# Nanobody replacements against muconolactone Delta-isomerase

The target, muconolactone Delta-isomerase: MLFMVRIKVELPGDMEPAQVKALGDAEADRAIELVQAGRMRKVWRIVGERANFSIWEADSLEDFHADICSLPLHPWMTVDVTPMIEHPATQAYEDRVGPFPTI

The starting nanobody binder, numbered sequentially along its chain: QVQLQESGGGLVQAGGSLRLSCTTSGFTSYDVQISWFRQAPGEEREFVGAITLISDFPYYADSVKGRFTISRDNAKNTFYLQMNSLKTEDTAVYYCAAVETGKGSAKGYDYWGQGTQVTVSS

In silico complex, binder last:
């Protein structure tokens, strides 16, 4: 199952710098694990914001929810999720031409 | 109502070990992150580590990585901080705290325990 996700992070103004660093390091570590597991497929910085668009893959809604909730910064995130399926044009291209071009 | 209670604090020699417990009640779901903090006299509160209920994914501040381990019991209502290779710098009051995940709030932690004293002597 594929999901387009928009994540915006807003930390409490009184959060101590050491905690912000620990959360940031832990977030990076968890994101790397999710990428290596094939669960986070791609992530982009939204220019000018502490926010991203990312493509996620999971075998179930429960697994996807668990993956999102496992992010250390999740308590301070606004998360927007759009479930996706393969578009018929992708299959048509691959049937008639070859592998769909990558970004 | 949501309640947190720490226990297991005490006096220990440097290089020793201690296990803290955080007993929780009133949580209804896996949408909670449990965190450990510590505060020495005259110092600001310092993040130690955290774990989520949903994934059992612990993470730690650099100052305690490799020495401290966070886990939970099978009933998922008690969280442990196993502290090994203790240093005098680890002397503090240790707190557990909880925050609901996925709320998008800029607020801090919703619930705090009363703390338990850990004293590491040289």
């Amino acid at each position: 199952m594929l999901f387009m996700v928009r994540i915006k992070v807003e930390l409490p103004g009184d959060m101590e710098p050491a905690q912000v660093k620990a959360l940031g390091d832990a977030e990076a570590d968890r994101a790397i694990e999710l990428v290596q597991a094939g669960r986070m497929r791609k992530v982009w910085r939204i220019v000018g914001e502490r926010a991203n668009f990312s493509i996620w893959e999971a075998d179930s809604l429960e697994d996807f929810h668990a993956d999102i909730c496992s992010l250390p910064l999740h308590p301070w995130m606004t998360v927007d999720v759009t479930p996706m399926i393969e578009h018929p044009a992708t299959q048509a291209y691959e049937d008639r031409v070859g592998p769909f071009p990558t970004i | 109502q949501v309640q947190l209670q720490e226990s297991g604090g005490g006096l220990v020699q440097a290089g020793g070990s201690l296990r803290l417990s955080c007993t929780t009640s009133g949580f209804t779901s896996y949408d909670v992150q449990i965190s450990w903090f510590r505060q020495a006299p005259g110092e600001e509160r310092e993040f130690v580590g955290a774990i989520t209920l949903i994934s059992d994914f612990p993470y730690y501040a650099d100052s305690v990585k490799g020495r401290f381990t966070i886990s939970r019991d099978n009933a998922k209502n008690t969280f442990y901080l196993q502290m090994n290779s203790l240093k005098t710098e680890d002397t503090a009051v240790y707190y557990c705290a909880a925050v609901e995940t996925g709320k998008g709030s800029a607020k801090g932690y919703d619930y705090w325990g009363q703390g338990t004293q850990v004293t590491v002597s040289s």

All structures and binding effects here are computed predictions, not measurements.

## Design 1

Q: Is F57Y with T101S an upgrade on the starting binder, our first reference?

A: No, more of a predicted sidegrade, so the reference stays. In CDR2, Y57 keeps target R30 and trades E33 for P72. In CDR3, S101 exchanges packing against target H74 and P75 for a hydrogen bond to H74. Keeping a ring and a hydroxyl may explain the tolerance.

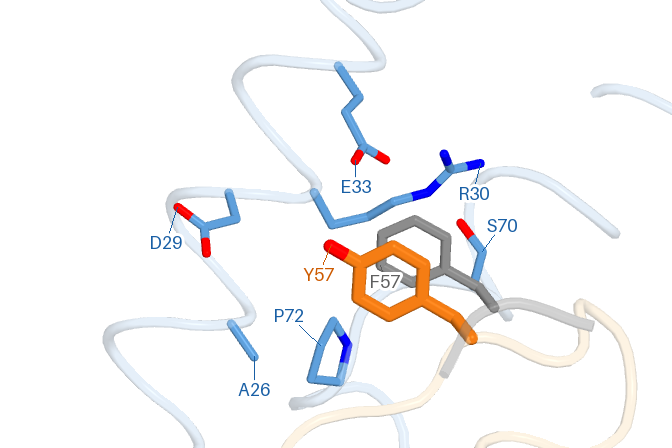
F57Y near target R30, E33 and P72, with the old side chain gray, the new one orange and target residues blue. Each close-up shows one of several predicted models, with close polar atoms joined by dashes; the text follows the consensus of the predictions, so the two can differ.

## Design 2

Q: I only have budget for improvements. Does Y59L with T101M qualify?

A: It doesn't; predicted binding goes down. Binder Y59 lies against target L23, A26 and P72, a nonpolar patch that leucine may cover less well. Methionine could also crowd target H74 and P75, but no reliable complex emerges to check either idea.

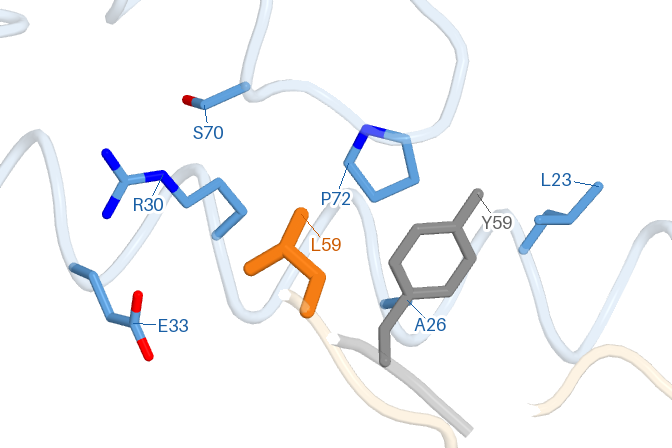
Y59L beside target L23, A26 and P72.

## Design 3

Q: Verdict on F57M with T101Y?

A: Strongly detrimental, by prediction. The binder loses the ring resting on target R30 and E33 and adds one where threonine meets target H74 and P75. That spot may lack room, though the new contacts are uncertain.

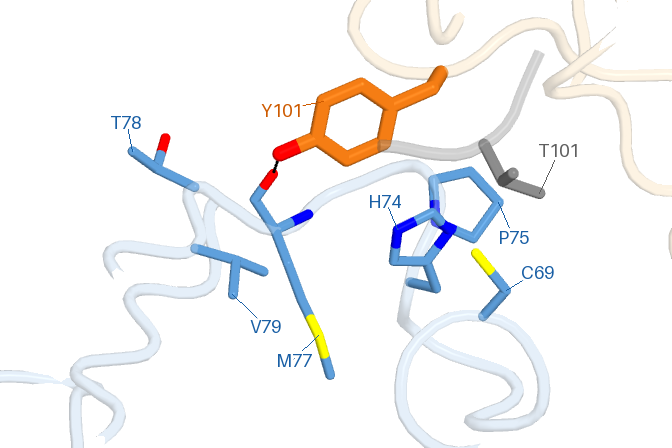
T101Y near target C69, H74 and P75.

## Design 4

Q: Is S55F with Y109D an upgrade?

A: No, a predicted downgrade, with no dependable placement of the binder. Its Y109 hydrogen-bonds to target Q19 and leans on W76, a double role that short, charged aspartate probably cannot fill. Phenylalanine may also be too large where serine meets target S70.

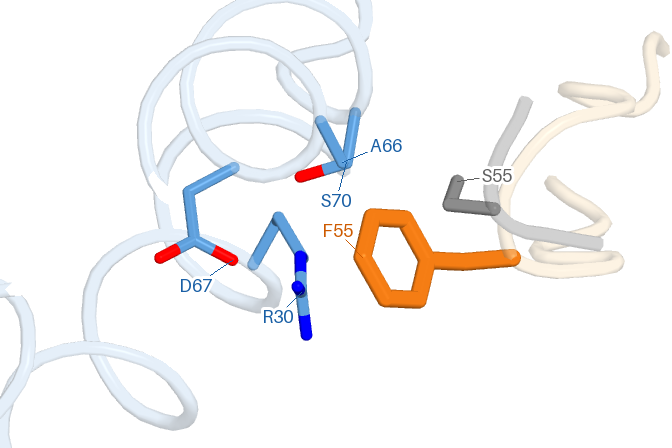
S55F near target R30, A66 and S70.

## Design 5

Q: Does Q33L with K107I earn a place in my budget?

A: It doesn't; predicted binding drops sharply. In the reference, Q33 touches target P75, and K107 has a backbone hydrogen bond to target W76. Both side chains become nonpolar, but without a trustworthy structure the cause stays open.

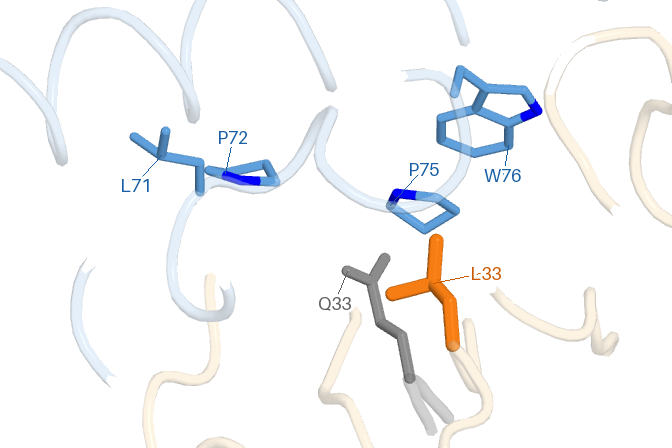
Q33L near target P72, P75 and W76.

## Design 6

Q: Verdict on I54L with Y59L?

A: Predicted to be very detrimental, and the binding arrangement is unclear. I54L moves a side-chain branch beside target A66 and C69, while Y59L removes the ring over target L23, A26 and P72. Both designs containing Y59L lose, suggesting that the ring matters, although neither isolates it.

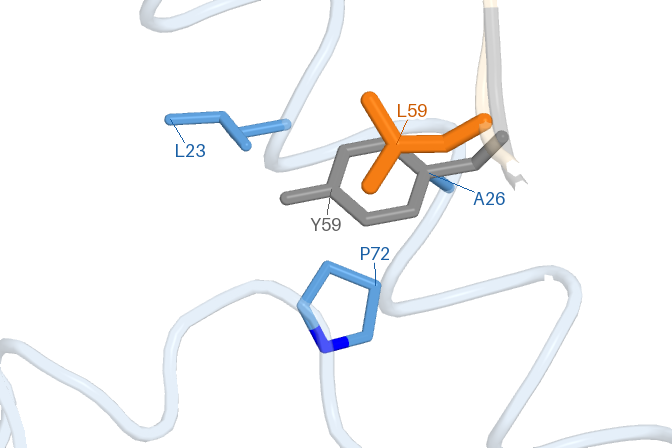
Y59L with target L23, A26 and P72.

## Design 7

Q: Is V99I with T101S an upgrade?

A: Yes, a predicted upgrade, and both replacements enter the reference. One carbon larger than valine, binder I99 keeps target P75 and reaches W76, plausibly burying more nonpolar surface. Binder S101 holds target H74 but releases P75. Elsewhere, binder F57 and D62 gain packing against target D29 and K21, respectively.

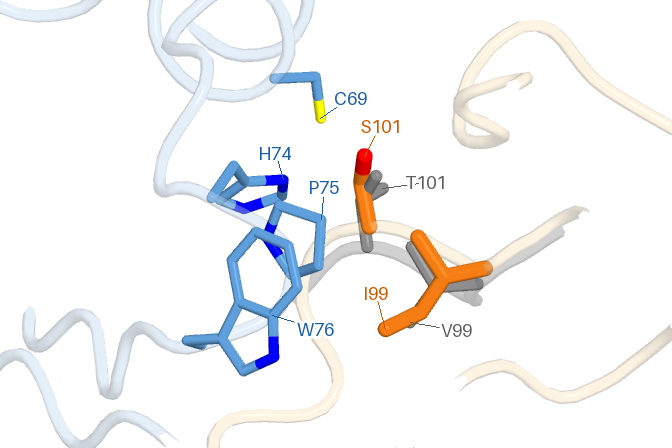
V99I and T101S near target H74, P75 and W76.

## Design 8

Q: I can only fund gains. Does I99E with K107M qualify?

A: It doesn't; expected binding falls steeply. Binder K107 only grazes target P12 and W76, whereas I99 sits against the target's P75 and W76 rings. A charge there is the likelier culprit, but no reliable structure confirms it.

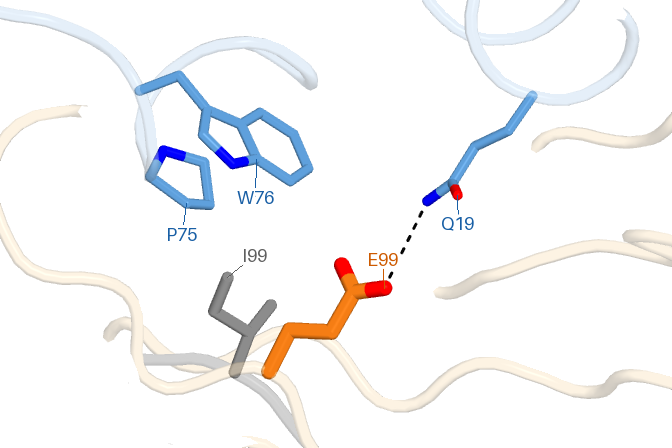
I99E near target Q19, P75 and W76.

## Design 9

Q: Verdict on S101T?

A: Neutral in the prediction, so the reference keeps serine. Threonine retains target H74, adds a hydrogen bond to it and regains P75, with no clear benefit. This design differs from the start only by V99I, which points to that replacement as the source of design 7's gain.

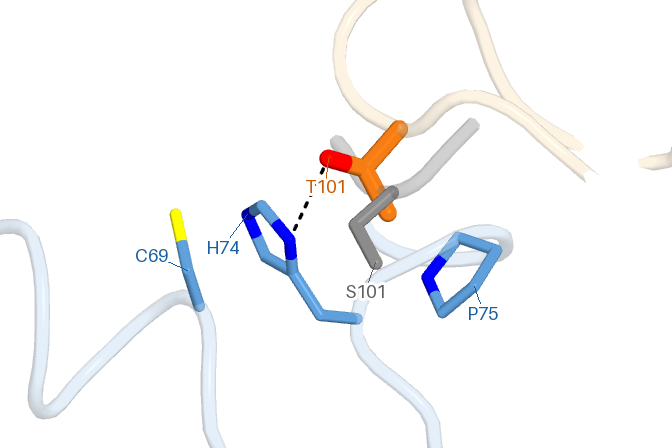
S101T beside target C69, H74 and P75.

## Design 10

Q: Is Y30D with V32Y an upgrade?

A: Yes, a computed upgrade, and the new reference. Neither CDR1 position holds a steady target contact just before or after the change. However, binder S105 gains a hydrogen bond to target E10, and binder A106 settles against target P75 with a hydrogen bond between their backbones. The pair may act indirectly by repositioning CDR3.

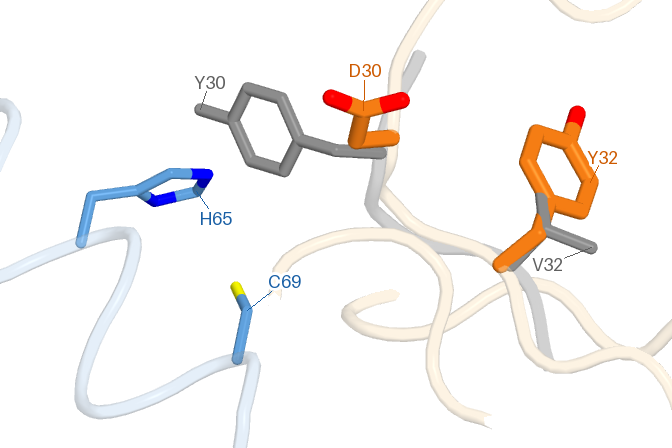
Y30D and V32Y with target H65 and C69.

## Design 11

Q: Is I99V with A106S worth my budget?

A: It isn't; modelled binding goes down. Valine here still reaches target P75 and W76, so that reach alone cannot explain isoleucine's earlier advantage. Binder S106 loses alanine's packing and backbone bond with target P75, merely brushing P12, and the bond from binder S105 to target E10 disappears. This casts suspicion on A106S without isolating it.

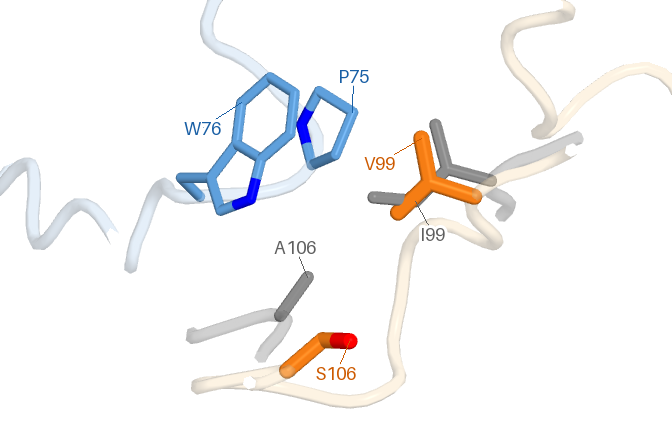
I99V and A106S near target P75 and W76.

## Design 12

Q: Verdict on E100M with S105R?

A: Neutral, as computed, and the reference stands. Either residue at binder position 100 only skims target P75. Arginine loses serine's hydrogen bond to target E10. Binder D31, S101 and A106 also lose interactions, while K107 gains a backbone hydrogen bond to target W76. These contacts do not readily explain the tie.

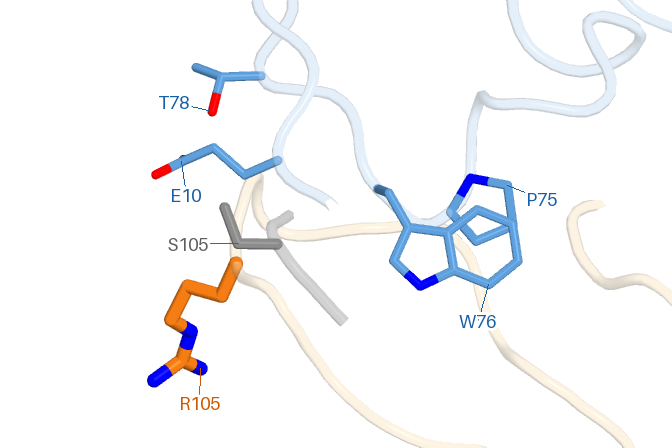
S105R near target E10, P75 and W76.

## Design 13

Q: Is G102K with Y109G an upgrade?

A: No, a large predicted downgrade. Binder position 102 loses its backbone hydrogen bond to target H74, and position 109 its hydrogen bond to target Q19. The binder shifts, giving up further contacts with target H65, E33 and P75. Losing glycine's backbone freedom, tyrosine's anchoring side chain or both could be responsible.

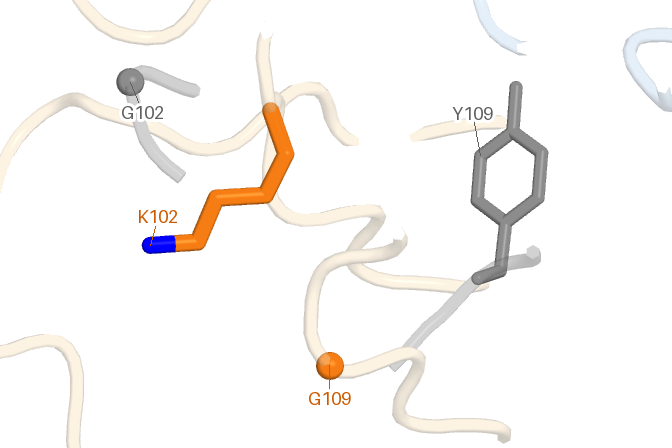
G102K and Y109G, with the old binder overlaid on the new pose and no target residue near enough to draw.

## Design 14

Q: My budget covers only improvements. Does I54L with K107E qualify?

A: It doesn't; predicted binding declines. Leucine keeps target A66 and C69 but loses S70, which binder S55 picks up. Glutamate loses lysine's faint contact with target P12, and neighboring binder S105 and A106 let go of target E10 and P75. The reversed charge may unsettle this stretch of CDR3, though I54L could contribute.

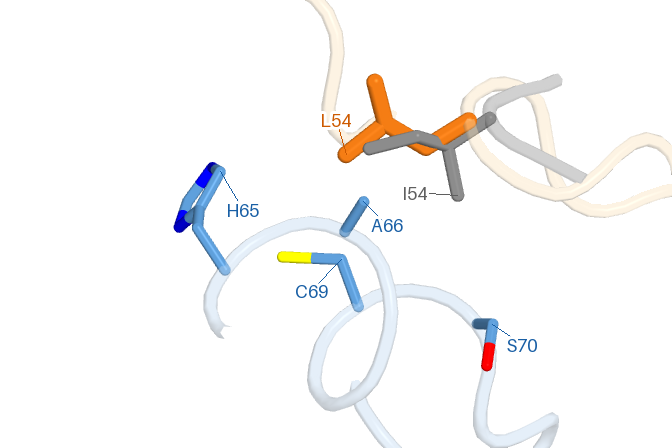
I54L near target A66, C69 and S70.

## Design 15

Q: Verdict on T52V?

A: Beneficial in the prediction, so it joins the reference. Threonine hardly reaches target S70, whereas valine packs against it. Swapping a hydroxyl for a methyl preserves the branched shape and probably makes this CDR2 position easier to bury.

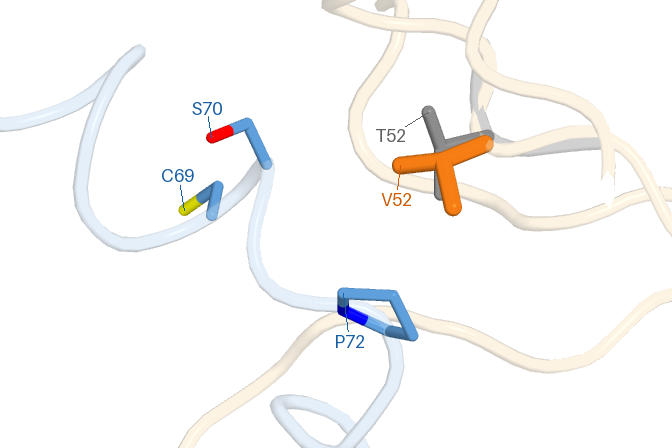
T52V beside target C69, S70 and P72.

## Design 16

Q: Is Q33Y with E100L an upgrade?

A: No, a modelled downgrade. Tyrosine trades glutamine's hydrogen bond to the target's P72 backbone for bonds to its C69 backbone and H74. Binder position 100 still only grazes target P75. Despite other gains, binder D31, F57 and S101 lose interactions with target H65, E33 and H74, respectively. The larger ring may displace its neighbors, but its effect is not isolated.

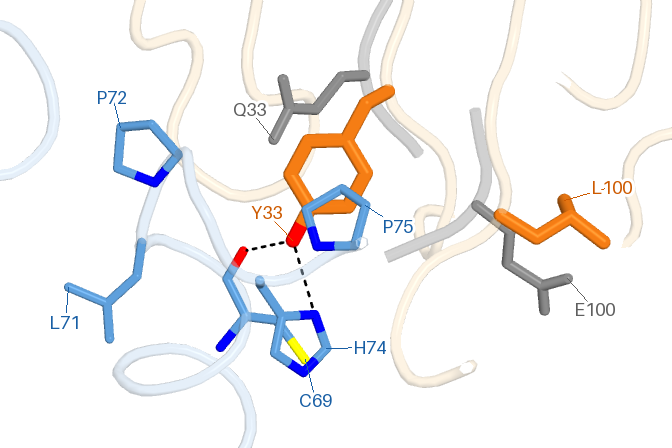
Q33Y and E100L near target C69, P72, H74 and P75.

## What this target wants

Design 15 is the best overall. It carries Y30D, V32Y, T52V, V99I and T101S, and is predicted to bind far better than the start.

Its sequence: QVQLQESGGGLVQAGGSLRLSCTTSGFTSDDYQISWFRQAPGEEREFVGAIVLISDFPYYADSVKGRFTISRDNAKNTFYLQMNSLKTEDTAVYYCAAIESGKGSAKGYDYWGQGTQVTVSS

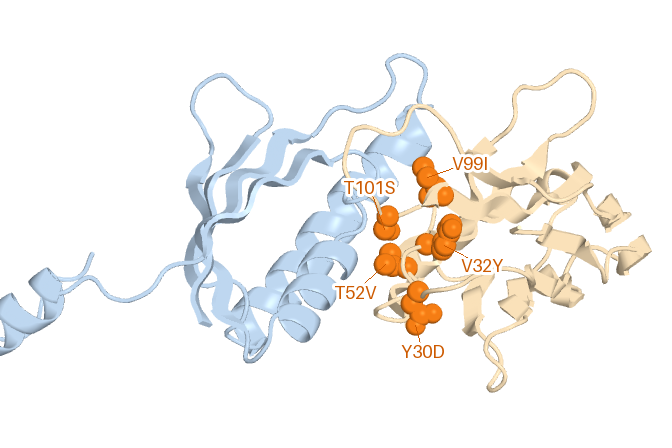
The final complex, with the target pale blue, the binder pale orange and side chains that differ from the start as orange spheres.

The predictions favor branched, nonpolar binder residues: V52 against target S70, and I99 against target P75 and W76. These have the clearest support. Paired replacements also suggest keeping binder I54 on target A66 and C69, a ring at binder position 57 by target R30, binder Y59 over target L23, A26 and P72, and binder Y109 at target Q19 and W76. Framework F47 packs against target Q19 and A22, and framework D62 forms a salt bridge with target K21, but neither is varied.

Around the target's P72 to W76 loop, the predictions favor binder Q33 and small CDR3 residues: serine or threonine at 101, glycine at 102 and alanine at 106. Binder D30 and Y32 help as a pair, apparently indirectly.

On the evidence of paired replacements, they disfavor a charge at binder position 99, bulk at 101 or 102, replacing K107, and removing the rings at 59 or 109. New hydrogen bonds alone do not guarantee better predicted binding.